# A helical minibinder against a transglutaminase-like protein

The starting design is a 90-residue minibinder that lays its second helix across a largely helical surface of the target, a transglutaminase-like domain-containing protein from Alphaproteobacteria. All structures and binding effects described here are computed, not measured.

Target: MWENSLGSLPQIYHHVRNIPYGSTGNRDPEAVYTSNVGSCSGKHILLRDFLREAGYQAEIITMFTYFNESTPIHGSFPAELKAIAARERVPDFHHYVRVLEQGKWLNLDATWHDEVANFGFKVNQDWSGSNHTTLASVAEREYPATENIIDLKADLVSNLPQDQRDLRAKYFRLMTEWIATHAS

Starting design: REKLSESALSSLRSVGSPSVAFIAVFLWRRLSRSSDDSRRGRRERRERLRRLARSFLRLTRGRRARFRRFAEELAETGSEFADAILSLLR

Modelled complex:
Amino acid sequence: MWENSLGSLPQIYHHVRNIPYGSTGNRDPEAVYTSNVGSCSGKHILLRDFLREAGYQAEIITMFTYFNESTPIHGSFPAELKAIAARERVPDFHHYVRVLEQGKWLNLDATWHDEVANFGFKVNQDWSGSNHTTLASVAEREYPATENIIDLKADLVSNLPQDQRDLRAKYFRLMTEWIATHAS
Amino acid sequence: REKLSESALSSLRSVGSPSVAFIAVFLWRRLSRSSDDSRRGRRERRERLRRLARSFLRLTRGRRARFRRFAEELAETGSEFADAILSLLR
């Protein structure tokens, strides 16, 4: 099974997926590993690079989405996070990986680690390599694959109105804090 | 593309927390292939490898004896990552 390989496709996916989610400033794969926390950008850069090292063709797809509309609202959320999640539309530019497997591109969304599953998040715990994972959000729009998603996301976020940029930043800070205390 | 040696792969299978080890091996292989062979580039690579090794040991704290064996077998291949781990274990 482990004959000179970095693991099977599902093993690589689950290795990365299970790094705890957190929106941090450093998305470099080494920093994601050393801090043991990764944003959507950081985790998906790590996944793409790991898959490529293992010999797969992989690329990152970026979507525009209202991210909170696809996440649960849990009773343990602080009141401010509940209010935003219930009353606002939180814009985001979410990433996932596509991997070429047996002639088909499969969607690999590695956003949610196991610990959030008990809070109603859609976590791809049972993915075995033959179908699409469930995406963490619903795309309003998708962008062409790019090697540099950090530059792309910075550009897209900078074009949001200021109030939407502030809303996005607050939501992901509160979510990161909640995950760190309840689901890490 | 390059593969893990049979010895390193055997050692990797002996660890009880394979996710941490496989990600570290991936990162080590990528750092080892850095094209910046200048004195500054080599120093930066060594520093990054030491940080990786410290994180590896922190994330595997309860299983250090198993990871010492992994590092010893990997060091037989001349790995700077293995040397960093063994140096930190003393």

On binder helix 2, S19 and F22 meet target H15, while V20, I23, A24 and L27 gather around target Y33, and F26 lies against target L46 and F50. Binder arginines pair with target E30, D49 and E53, and helix 3 runs past target Y33, T34 and N36.

Each step is compared with the parent, the best design so far. Residues belong to the binder unless marked as the target's.

## Helix 3 and the acidic rim

Q: What does S55N do?

A: It is predicted to be tolerated, and the parent stays. S55 on helix 3 touches target Y33 and T34, whereas asparagine touches only T34. The backbone hydrogen bond from V20 to target Y33 also disappears, at no evident cost.

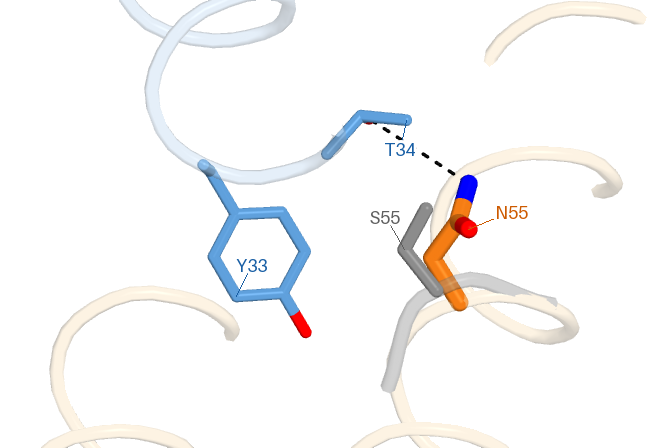
S55N beside target Y33 and T34, with the old side chain gray, the new one orange and target residues blue. Throughout, dashed lines are the polar contacts of just the one model drawn; only those that persist from model to model count as bonds in the text.

Q: How does R13W + A24Y + S55N fare?

A: Predicted binding is reduced. R13 on helix 1 has no steady target contact, while A24 sits against target Y33. Since S55N alone is tolerated, crowding by the new tyrosine is a plausible cause, but the variant cannot be placed reliably enough to check.

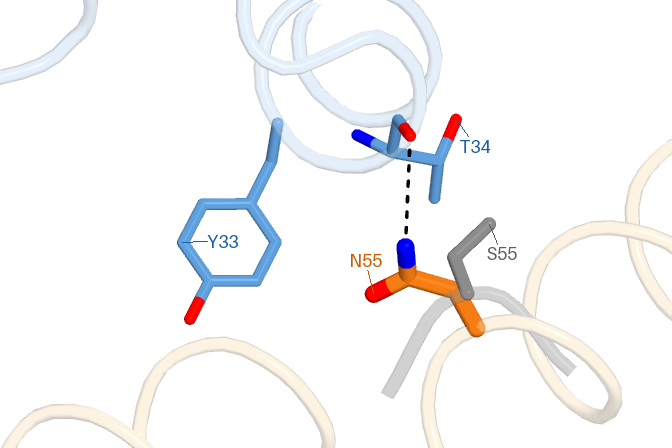
The S55N mutation of this step, with target Y33 and T34.

Q: What follows from R1K + R33Q + R48Q?

A: The predicted effect is negative. R1 makes no lasting contact, but R33 and R48 form salt bridges with target E53 and E30, respectively. The new pose is uncertain, though neutral glutamines cannot supply that charge pairing, which may explain the decline.

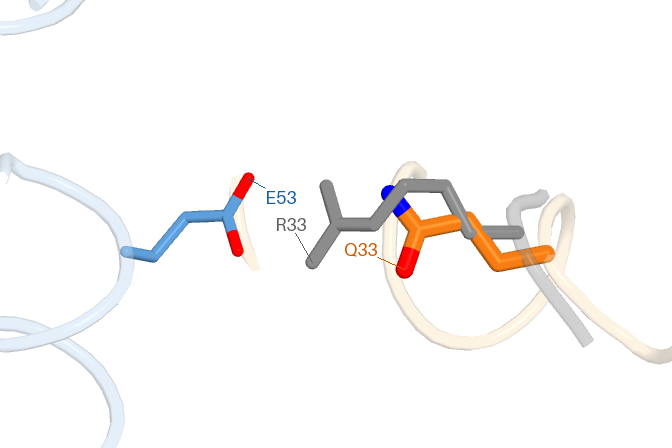
R33Q next to target E53.

Q: What happens with L49A?

A: It is predicted to be severely damaging. L49 on helix 3 has no steady target contact, so the interface contacts offer no explanation. Leucine may support the binder's own fold in a way that the smaller alanine cannot.

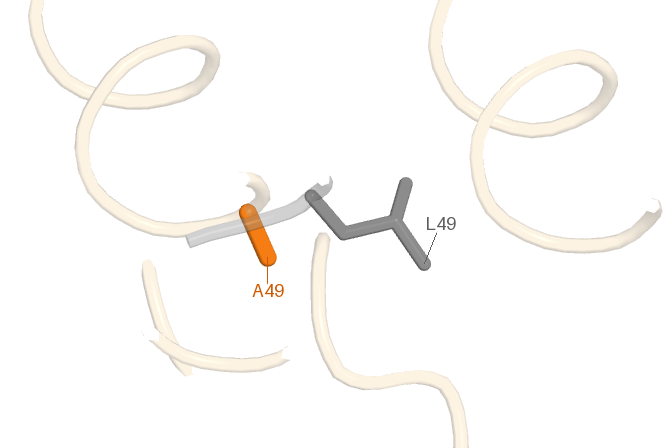
L49A, with no target residue near enough to draw.

Q: And R1K + E6T + R30F?

A: Predicted binding is sharply reduced, with no dependable pose. Of these positions, only R30 engages the target in the parent, through a salt bridge to target D49. Putting a nonpolar ring beside that carboxylate is the likeliest problem, although it is not tested alone.

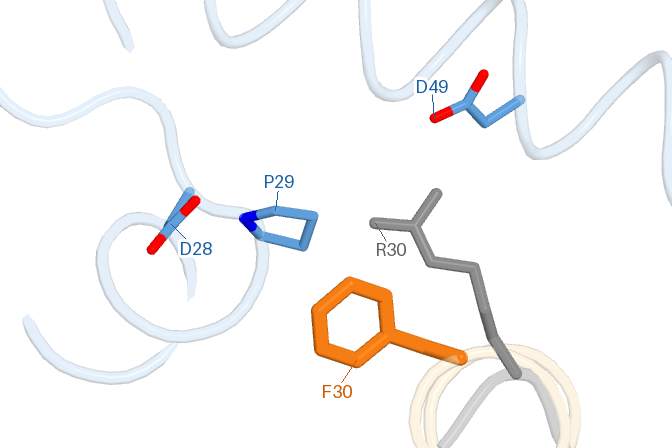
R30F with target D28, P29 and D49.

## The central patch and the binder's N-terminus

Q: What is the effect of I23V?

A: It is predicted to be damaging. I23 nestles among target H15, Y33 and F50. Valine is one carbon smaller and probably fills the space between these rings less well, though its placement is unresolved.

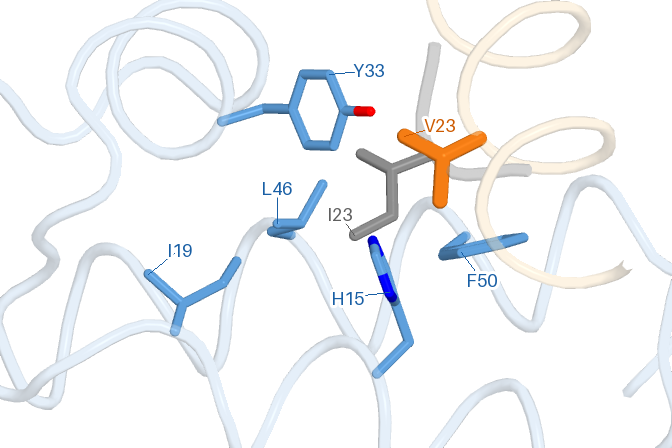
I23V among target H15, I19, Y33, L46 and F50.

Q: What does R1M do?

A: Predicted binding is essentially unchanged, so the starting design remains the parent. Neither side chain at this terminal position holds a steady target contact. Elsewhere, R29 comes to touch target L6 without apparent benefit.

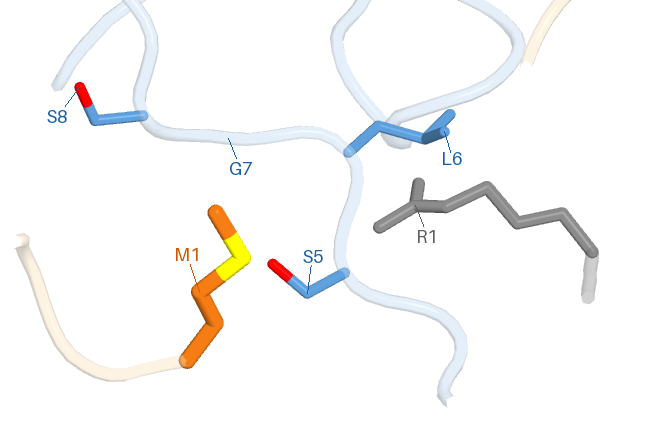
R1M near target S5, L6, G7 and S8, with the old binder overlaid on the new pose.

## Around target H15

Q: How does E6A + S19K + R30D fare?

A: The predicted effect is strongly negative. In the parent, E6 has no regular partner on the target, S19 hydrogen-bonds to target H15, and R30 pairs with target D49. Aspartate could repel that acid and lysine could disturb the histidine site, but no reliable pose emerges to separate these possibilities.

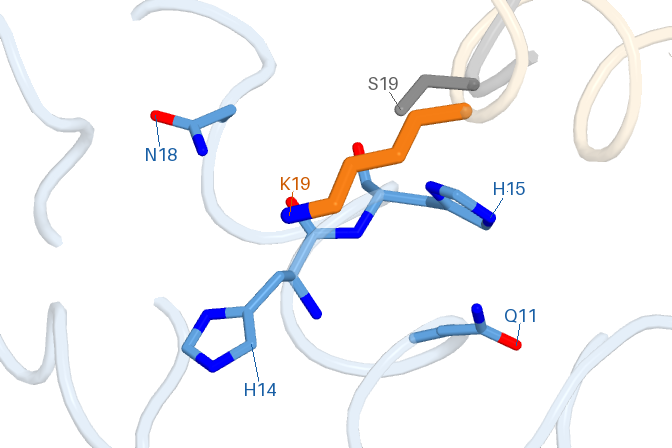
S19K overlaid on the parent's pose, near target Q11, H14, H15 and N18.

Q: What happens with S19R?

A: It is predicted to be advantageous, and this variant becomes the parent. Serine's hydrogen bond to target H15 gives way to an arginine that lies along target H15, N18 and I19 and hydrogen-bonds to target N36. Its longer reach seems to provide both broader packing and a new polar partner.

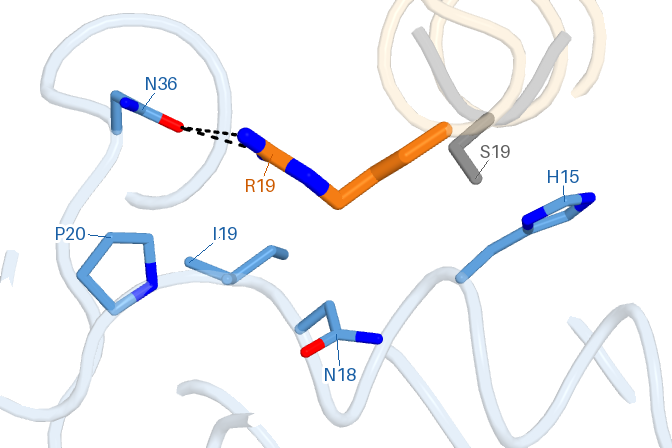
S19R with target H15, N18, I19, P20 and N36.

Q: What does R19K do to this parent?

A: Predicted binding is greatly reduced, and the pose becomes uncertain. Lysine keeps the positive charge, so charge alone appears insufficient. Arginine's flat guanidinium group may be what lets it rest along target H15 and N18 while bonding to target N36.

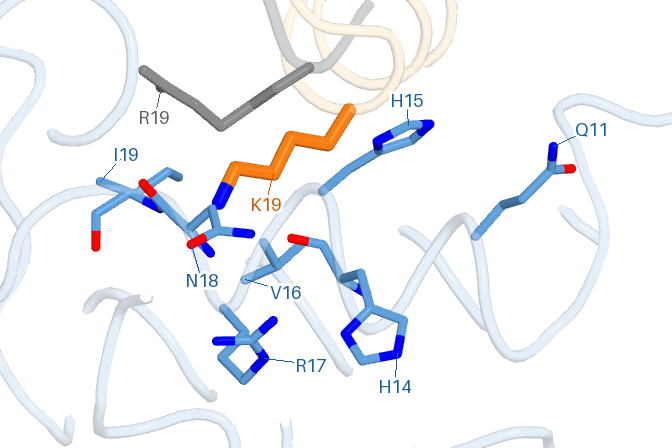
R19K overlaid on the parent's pose, with nearby target residues including H15, N18 and I19.

## The nonpolar faces of helices 2 and 3

Q: What follows from L27I + R30V + S87F?

A: The combination is predicted to be highly damaging. L27 rests on target P29, E30 and Y33, R30 pairs with target D49, and S87 on helix 5 has no steady contact. Valine cannot form the salt bridge, and isoleucine's different branching may fit poorly. Without a trustworthy pose, both reasons remain inferences.

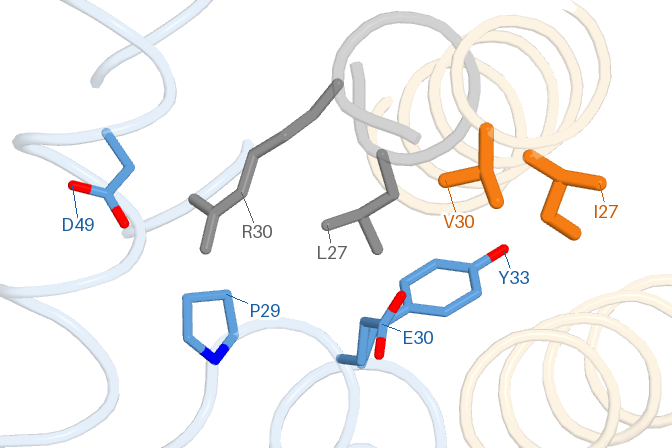
R30V and L27I overlaid on the parent's pose, with target P29, E30, Y33 and D49.

Q: How about F26W?

A: Its predicted effect is strongly negative. F26 fits among target L46, D49, F50 and E53, while the tryptophan variant finds no convincing placement. The larger indole is probably too bulky or differently shaped for a site that accepts a phenyl ring.

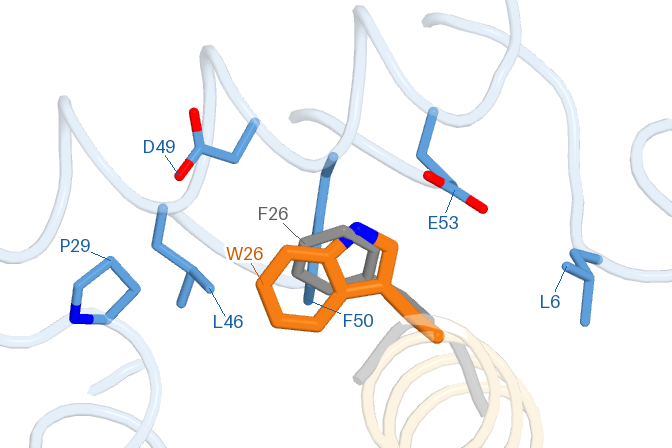
F26W with target L6, P29, L46, D49, F50 and E53.

Q: What is the effect of L9F + A24I + L27I?

A: Predicted binding is reduced by a wide margin. In this parent, L9 only grazes target S5, while A24 and L27 both press against target Y33. The new contacts are uncertain, but isoleucines, which branch close to the backbone, may crowd that ring.

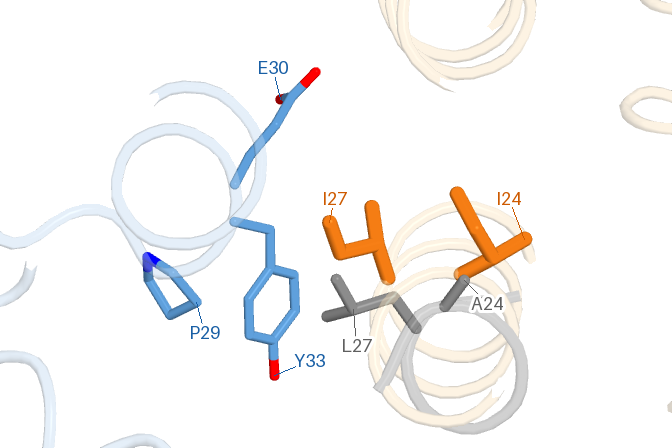
L27I and A24I beside target P29, E30 and Y33.

## Near the target's loops

Q: What happens with R19E?

A: It is predicted to be very damaging, and no clear pose results. Glutamate is shorter than arginine, oppositely charged and unable to donate a side-chain hydrogen bond to target N36. Taken with R19K, this suggests that arginine's shape and bonding pattern matter here.

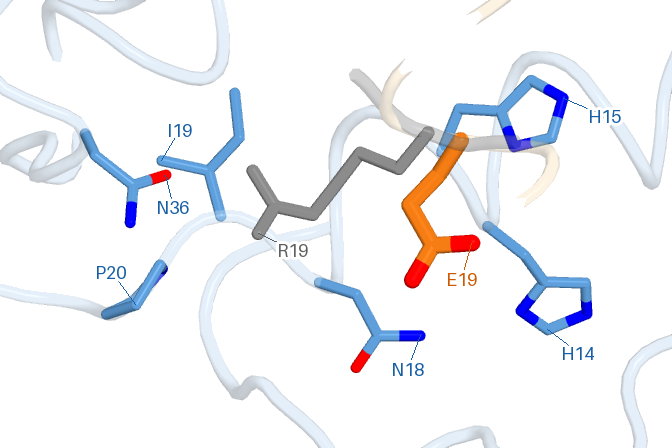
R19E overlaid on the parent's pose, with target residues including H15, N18, I19 and N36.

Q: What does F56R do?

A: Predicted binding is steeply reduced. F56 on helix 3 merely brushes target Y33, too little to explain the loss. As with L49A, the mutation may upset the binder's own nonpolar packing.

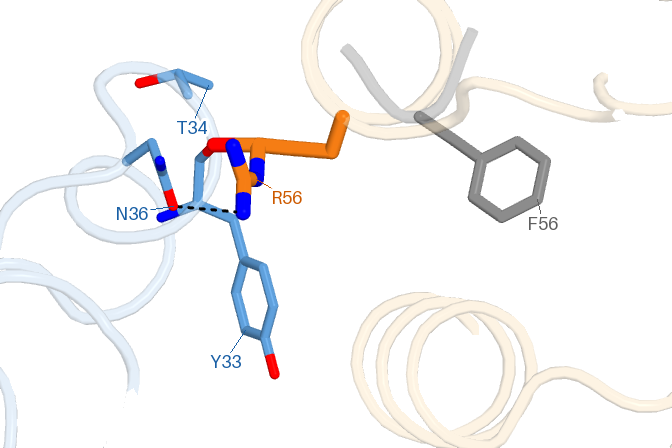
F56R near target Y33, T34 and N36.

Q: How does V20M + F22L + R58E fare?

A: The predicted effect is negative. M20 preserves valine's packing and backbone hydrogen bond with target Y33. L22 keeps target H15 but loses target L6, and E58 gives up arginine's hydrogen bond to the backbone of target T34.

Elsewhere, L31 gains contact with target E30, while R19, V25 and L59 part from target I19, L6 and N36, respectively. Looser packing overall may be responsible.

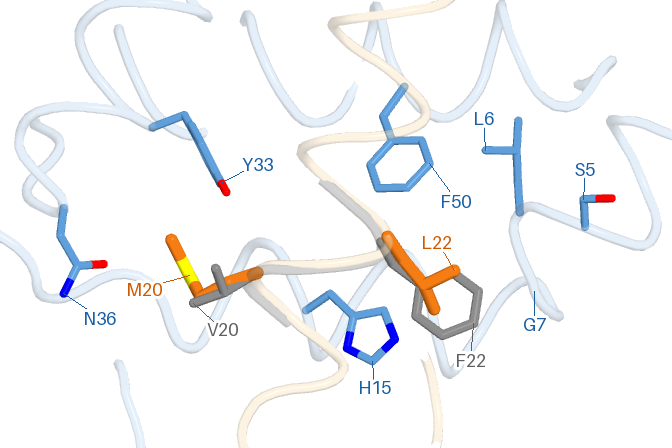
F22L and V20M with target residues including L6, H15, Y33 and N36.

Q: How does F22D + R29F + R58Q fare?

A: Predicted binding is greatly improved, and these mutations are carried forward. D22 gives up phenylalanine's contact with target L6 but still touches target H15 and now hydrogen-bonds to it. Position 29 switches from target W2 to target L6, where a phenyl ring suits the nonpolar leucine. Q58 loses the backbone bond to target T34, while S55 gains a hydrogen bond to that residue. R19 and I23 lose touch with target I19 and L46, respectively.

A polar partner for the histidine and a nonpolar one for the leucine plausibly work together, but no single mutation can be credited.

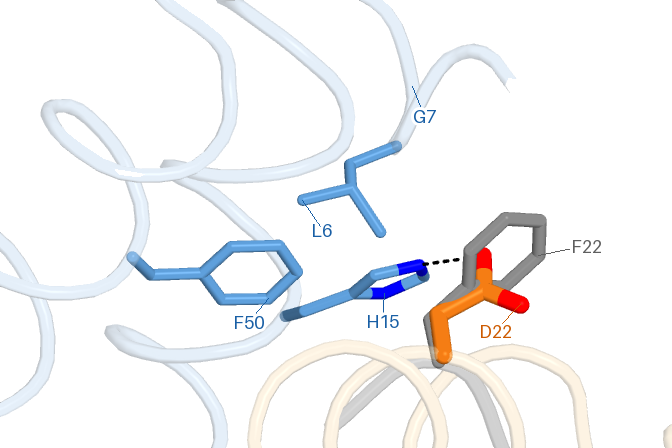
F22D with target L6, G7, H15 and F50.

## The whole interface

The best design overall is the start with S19R + F22D + R29F + R58Q. Its predicted binding is much improved over the start, and its interface is modelled with confidence.

Final design: REKLSESALSSLRSVGSPRVADIAVFLWFRLSRSSDDSRRGRRERRERLRRLARSFLQLTRGRRARFRRFAEELAETGSEFADAILSLLR

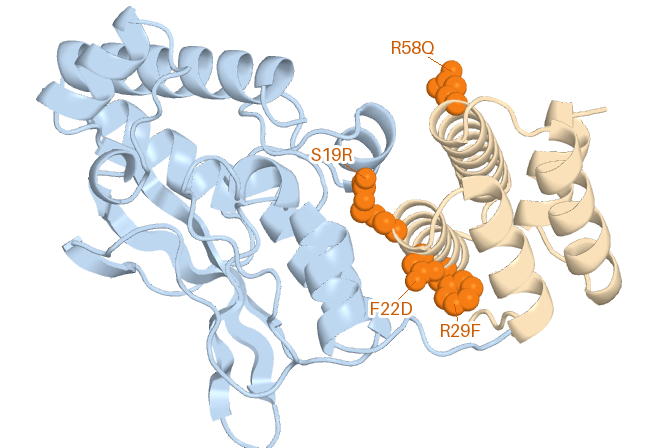
The final complex, with the target pale blue, the binder pale orange and side chains that differ from the start as orange spheres.

The predictions favor a closely fitted nonpolar face on helix 2: V20, I23, a small A24 and L27 around target Y33, with F26 against target L46 and F50. Beside it, they favor arginine at 19 reaching target N36 and, as a set with Q58, aspartate at 22 for target H15 and phenylalanine at 29 for target L6. Arginines at 30, 33 and 48 complement target D49, E53 and E30, while L52, S55 and L59 cover target Y33 from helix 3.

They disfavor lysine or glutamate at 19, valine at 23, tryptophan at 26, and the loss of large nonpolar side chains at 49 and 56, which probably support the fold. Enlarging A24, changing L27 to isoleucine or removing the salt-bridging arginines also looks unfavorable, though that evidence comes only from combined mutations.